# A nanobody on the β-sheet surface of GrlR

The nanobody covered a patch of β-strands on GrlR, a negative regulator of the type III secretion system, here from Maricaulaceae. On this surface, valines and serines lay among the charged side chains of glutamate, lysine and arginine.

Target sequence: MNNGLYIASFRTPLDDAKGVIMIQDQKVMGGDSGMYYVGSVSGPDNDLQVKMVVTNHDPSRLSVFGEFDKFALTLTGKREGDSYVFQGRADAAPSMRFEAVLEKAAD

Starting nanobody: QVQLVESGGGLVQPGGSLRLSCVASGFTFGTSPFDFMGWFRQAPGKEREGLSRILLGGGSPTSYSDSVKGRFTISRDNAKNTVYLQMNSLKPEDTAVYYCARAQTVDDSIEAYKYWGQGTQVTVSS

Backbone model:
């Protein structure tokens, strides 16, 4: 996955949101107004794997999964053009599908 | 209401080319980050097969089936609400009804496509 700053659009059946994500040397770090995320990406552009931990930094706000303060998110994805698409699940809410589209904002 | 209308099909000799168009109405391209358009085909007696898809916002297409990779090219013109399929080096086995379809999810299974055009016939014969 190419290094850079990305705008992430993501959702579950409960909610949608946007966040900012930096990818650098397979490390994933980012956040939004309520949550921050730290993890890693591995694999080729046609079979990407992401594992990350999402942590609440604002108790007045909810994640797209609802009222969880900290949870693991496991995603599979691929490159589609200049974008990346992902889907997966959180350990705290395994019945909810999560999906995301990442678009590069800066190098 | 969402409507998709395919055009550009017809009879062509093996090795020839066709360009299909899919004009969409009832929604605007590029307003949702989760909008995809895909091309599918169905030959008589066969299951409908996915050929390619394109994200309507952001980047270029990256997804092609092995049977069309290198011969077919998906593209879009968001100002015209239109998706294209350029088909080159056509073979008799490309004979089918071609459909465009819309999905509002990153899931690329055929079940994820909830809106379908009526199809356009492509016949490749000598």
């Amino acid at each position: 996955m190419n290094n850079g700053l990305y705008i992430a659009s993501f959702r579950t059946p409960l909610d949608d949101a946007k966040g900012v994500i930096m990818i650098q040397d397979q490390k994933v770090m980012g956040g939004d107004s309520g949550m921050y995320y730290v993890g890693s990406v591995s694999g080729p552009d046609n079979d990407l794997q992401v594992k990350m931990v999402v942590t609440n930094h604002d108790p007045s706000r909810l994640s797209v999964f609802g009222e969880f303060d900290k949870f693991a998110l496991t995603l599979t994805g691929k490159r589609e053009g200049d974008s990346y698409v992902f889907q997966g699940r959180a350990d705290a809410a395994p019945s909810m599908r999560f999906e995301a589209v990442l678009e590069k904002a800066a190098d | 209401q969402v409507q998709l209308v395919e055009s550009g099909g017809g009879l062509v000799q093996p090795g020839g080319s066709l360009r299909l168009s899919c004009v969409a109405s009832g929604f605007t391209f590029g307003t949702s980050p989760f909008d995809f358009m895909g091309w599918f085909r169905q030959a008589p007696g066969k299951e409908r097969e996915g050929l390619s898809r394109i994200l309507l916002g952001g980047g270029s297409p990256t997804s092609y089936s092995d049977s069309v990779k290198g011969r077919f090219t998906i593209s879009r013109d968001n100002a015209k609400n239109t998706v294209y399929l350029q088909m080159n080096s056509l073979k008799p086995e490309d004979t089918a009804v071609y459909y465009c379809a819309r999905a509002q999810t990153v899931d690329d299974s055929i079940e994820a496509y909830k809106y379908w055009g009526q199809g356009t016939q492509v016949t490749v014969s000598s």

Residues are numbered sequentially along each chain, without an antibody numbering scheme. In the binder's CDR1, P33 rested on target S9, and F34 lay across target S9, F10, R11, E99, A100 and V101. In CDR2, R53 formed a salt bridge with target E80.

In CDR3, Q104 made a backbone hydrogen bond to target R11, while T105 and V106 engaged target E99. Binder D107 and D108 paired with target R97 and K78, respectively.

Each candidate carried one mutation and was compared with the running best. All structures, and all gains, losses and neutral effects, were computational estimates rather than measurements.

## CDR2 and CDR3 along the strands

With L55->Q in the binder's CDR2, the complex was predicted to be more stable. Leucine had only grazed target S83 and V101, and glutamine kept those light contacts while also brushing E103. Elsewhere, binder framework residue S63 settled against target E80. A neutral amide may have suited this partly polar spot better than a hydrocarbon with little to bury itself against. This candidate became the running best.

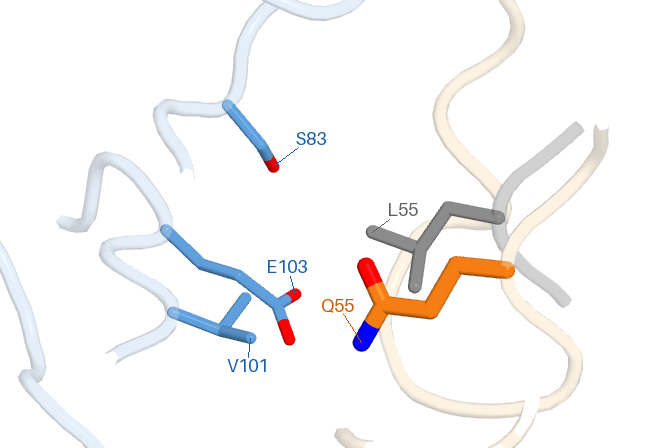
L55->Q near target S83, V101 and E103, with the old side chain in gray, the new one in orange and target residues in blue. These views use one predicted model apiece and draw its polar contacts as dashes; the text goes by what most predictions agree on, which may be fewer bonds.

Introducing V106->Y in CDR3 sharply lowered predicted binding. Valine had sat against target V85 and E99 and made a backbone hydrogen bond to E99. With tyrosine, the nanobody could not be placed reliably on the target. The ring was perhaps too large for a position where the backbone ran so close to the sheet, and valine stayed.

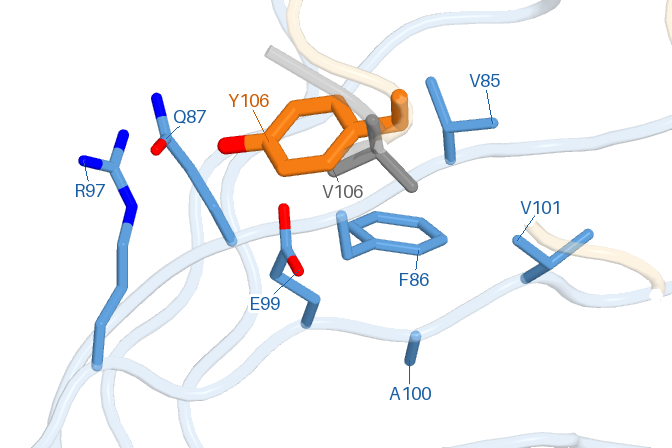
V106->Y with target V85, Q87, E99, V101 and their neighbours.

For G57->Y in CDR2, the computed binding verdict was steady. Glycine had made no lasting contact, whereas tyrosine formed a hydrogen bond to target K18, and binder Q55 gained one to target S83. Surface hydrogen bonds compete with water, which may explain why these brought no clear benefit. The running best kept its glycine.

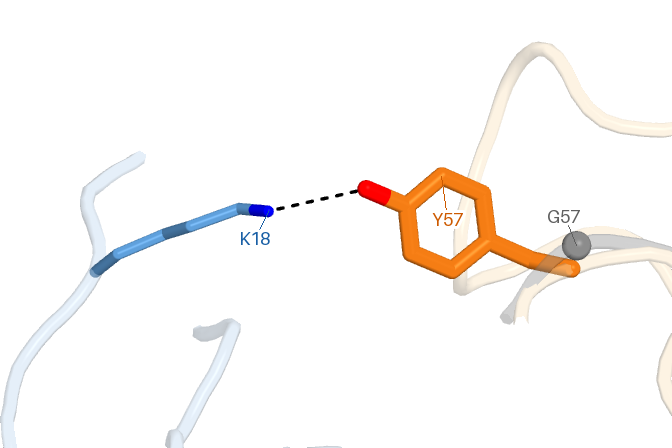
G57->Y beside target K18.

The next candidate carried V106->L, and its predicted affinity was much worse. Leucine preserved valine's contacts with target V85 and E99, including the backbone hydrogen bond, and also reached Q87, A100 and V101. These contacts did not explain the loss. Taken with the tyrosine result, it suggested that the site preferred a compact side chain, perhaps also because valine's β-branch favors an extended backbone. Leucine was discarded.

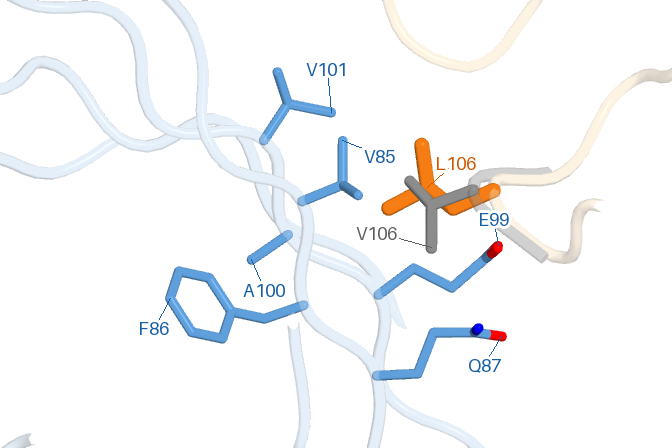
V106->L with target V85, F86, Q87, E99, A100 and V101.

## CDR2 between target E80 and E103

Q55->K in the binder was a predicted loss for binding. In place of glutamine's glancing contacts, lysine lay against target V101 and formed a salt bridge with E103. The pairing looked attractive, but it may not have repaid the cost of taking water from two charges and restraining a flexible side chain. Glutamine was retained.

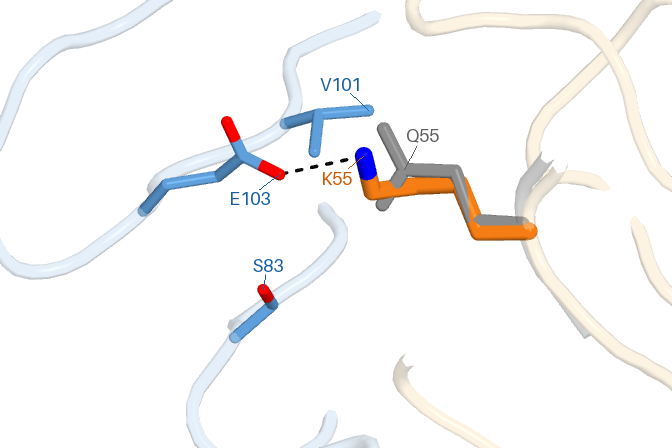
Q55->K near target S83, V101 and E103.

When the binder acquired T62->F, the modelled complex was about as stable as before. T62 had shared a main-chain hydrogen bond with G81 in a target loop, whereas phenylalanine leaned on target E80. Binder S60 gained contact with target G81 and a hydrogen bond to D82, but binder P61 and S63 lost their packing against target S83 and E80, respectively. The exchanges apparently cancelled, and the mutation was not kept.

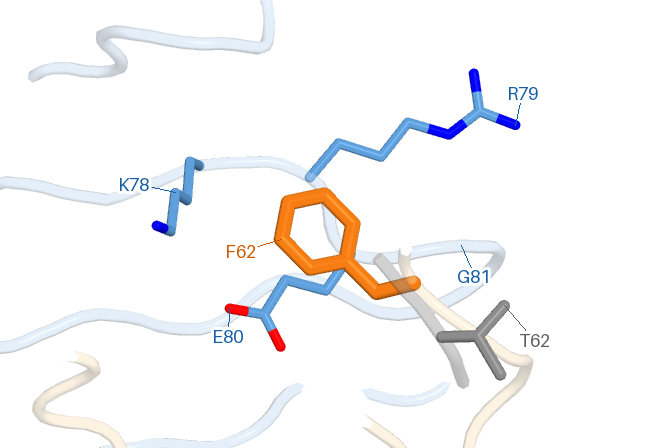
T62->F with target K78, R79, E80 and G81.

Introducing P61->S into the binder left predicted binding intact. Proline had rested against target S83. Serine formed hydrogen bonds to that residue and to the backbone of target E80, and binder R53 gained packing against E80. Polar contacts seemed to replace a nonpolar one at roughly equal value, and the running best was unchanged.

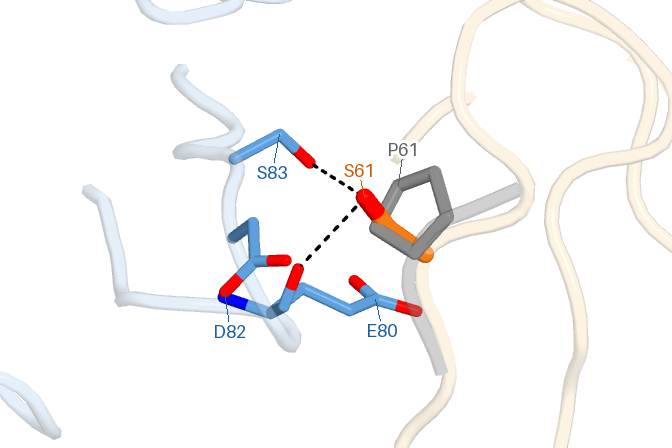
P61->S near target E80, D82 and S83.

The verdict on Q55->Y in the binder was weaker predicted binding. Tyrosine pressed against target S83, V101 and E103, which glutamine had only skimmed, and formed a hydrogen bond to E103. However, binder G59 lost its backbone hydrogen bond to that same glutamate, and binder S63 came away from target E80. The ring may have made its contacts at the expense of its neighbours, so glutamine again remained.

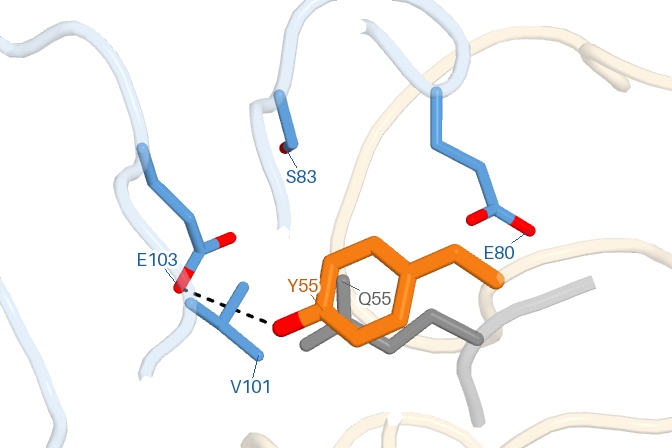
Q55->Y with target E80, S83, V101 and E103.

Next came P61->I in the binder, and computed affinity was maintained. Isoleucine extended proline's contact with target S83 to include E80, and binder V106 reached target Q87. Binder R53 no longer sat close to the like charge of target K78, but G59 gave up its backbone hydrogen bond to target E103. Gains and losses appeared to balance, and isoleucine was not carried forward.

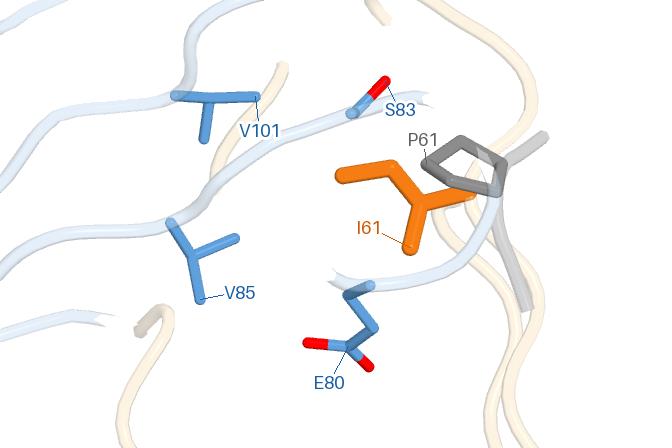
P61->I with target E80, S83, V85 and V101.

## The target's K78–E80 pair and the surface beneath CDR1

R53->M in CDR2 was a large predicted loss for binding. Arginine had formed a salt bridge with target E80, although it also lay near the positive K78. Methionine offered a long side chain without charge, and no dependable binding arrangement emerged. The attraction to E80 probably mattered more than any repulsion from K78. Arginine stayed.

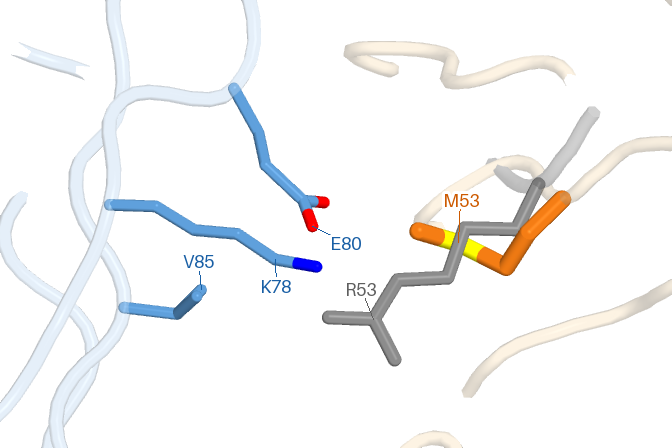
R53->M near target K78, E80 and V85.

With F34->D in CDR1, the complex was predicted to be far less stable. The phenyl ring had spanned two stretches of the target sheet, S9 to R11 and E99 to V101. The aspartate variant had no trustworthy placement and was dropped. A short carboxylate presumably could not replace that broad cover, and it may also have been repelled by target E99.

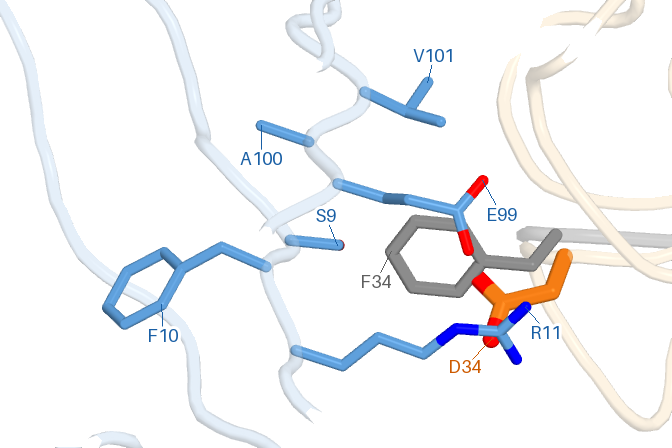
F34->D, laid onto the earlier design's pose, with target S9, F10, R11, E99, A100 and V101.

Introducing F36->V in CDR1 greatly lowered expected binding. F36 had made only faint contact with target E80 and V85, yet with valine the nanobody's position on the target became uncertain. Direct contacts did not account for so large an effect. The ring may instead have supported the surrounding binder loops, and it was retained.

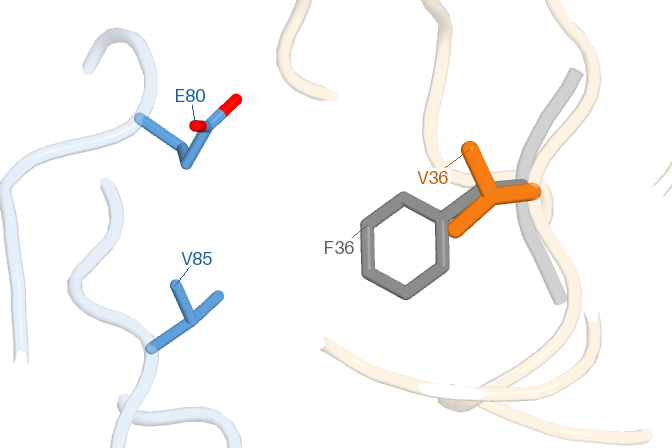
F36->V near target E80 and V85.

For D108->S in CDR3, the predicted verdict was little change in binding. Aspartate had formed a salt bridge with target K78 while lying near the negative E80. Serine made a hydrogen bond to K78 instead. Giving up an attraction and a repulsion together plausibly left the balance where it was. The running best kept aspartate.

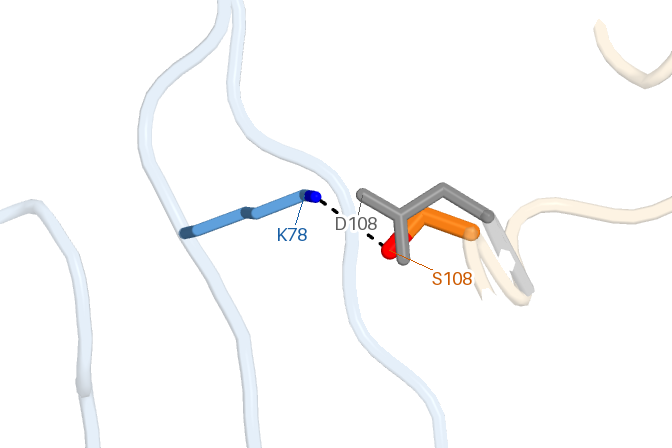
D108->S beside target K78.

## CDR2 across target E80, S83 and K18

The following candidate carried P61->G, and predicted affinity improved. Glycine only brushed target E80 and S83, giving up proline's closer contact with S83. Elsewhere, binder F36 now packed against target V85, and binder V106 against target Q87. Serine and isoleucine had also removed the proline ring without benefit, so glycine's particular flexibility or small size may have let the nanobody seat better. This candidate, with Q55 and G61, became the running best.

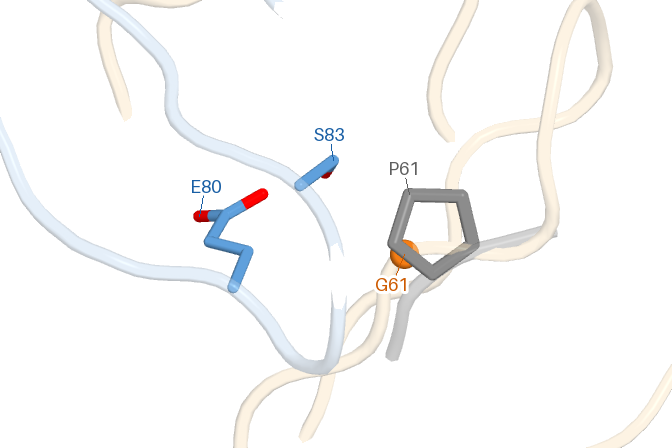
P61->G near target E80 and S83.

R53->D in the binder was a severe loss for modelled binding. It replaced the positive partner of target E80 with a short, negative side chain, and no convincing complex was found. Any attraction to target K78 evidently failed to compensate. Like the methionine result, this pointed to a need for arginine's charge and reach, and the mutation was rejected.

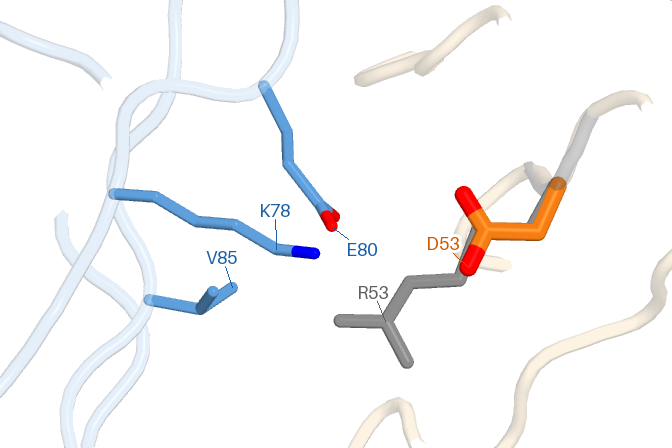
R53->D with target K78, E80 and V85.

When the binder acquired G57->Y, now alongside G61, the complex was predicted to be more stable. G57 had lightly touched target E103, whereas tyrosine formed a hydrogen bond to target K18. The same mutation and bond had been neutral with proline at position 61. Glycine there may have allowed the loop to present the tyrosine with less strain, although the contacts alone did not show this. The mutation was kept.

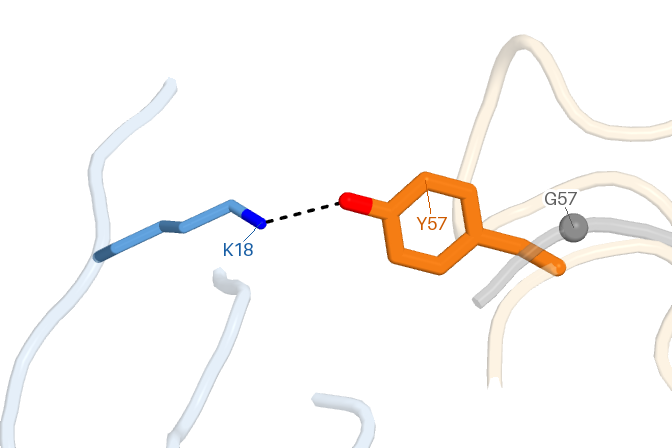
G57->Y with target K18.

## The assembled interface

The best design overall combined L55->Q, P61->G and G57->Y, all in CDR2. It was predicted to bind far better than the starting nanobody, and its interface was modelled with confidence.

Final nanobody: QVQLVESGGGLVQPGGSLRLSCVASGFTFGTSPFDFMGWFRQAPGKEREGLSRIQLYGGSGTSYSDSVKGRFTISRDNAKNTVYLQMNSLKPEDTAVYYCARAQTVDDSIEAYKYWGQGTQVTVSS

In this complex, binder Q55 formed hydrogen bonds to target E80 and S83, and binder Y57 to target K18. The original contacts of binder F34, R53 and V106 persisted, as did the main-chain bond between binder T62 and target G81.

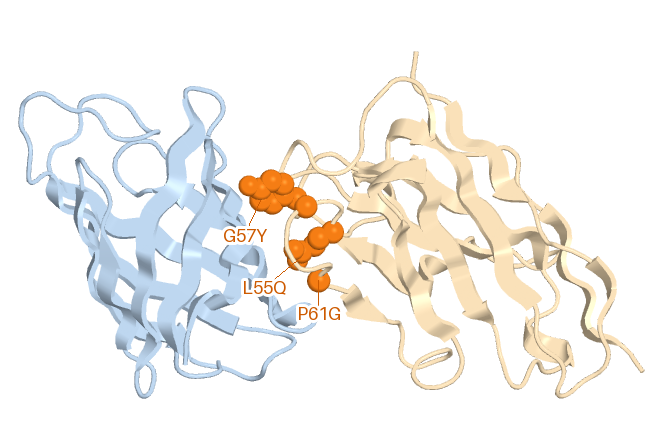
The whole final complex, with the target in pale blue, the binder in pale orange and the side chains that differ from the start as orange spheres.

## What the surface asked of a binder

The predictions favored an interface carried by a broad aromatic ring at binder position 34, a compact valine at 106 against target V85 and E99, and an arginine at 53 facing target E80. They also favored phenylalanine at binder position 36, despite its initially slight contact.

In CDR2, they favored a neutral amide at 55, glycine at 61 and, in the presence of that glycine, a tyrosine at 57 reaching target K18. Binder positions 62 and 108 each tolerated the one alternative tried.

The changes to avoid in the binder, by these predictions, were enlarging V106, neutralizing or reversing the charge of R53, exchanging either F34 or F36 for a small side chain, and placing lysine or tyrosine at 55. Added contacts alone were a poor guide on this surface, since several side chains that touched more of the target lowered predicted binding.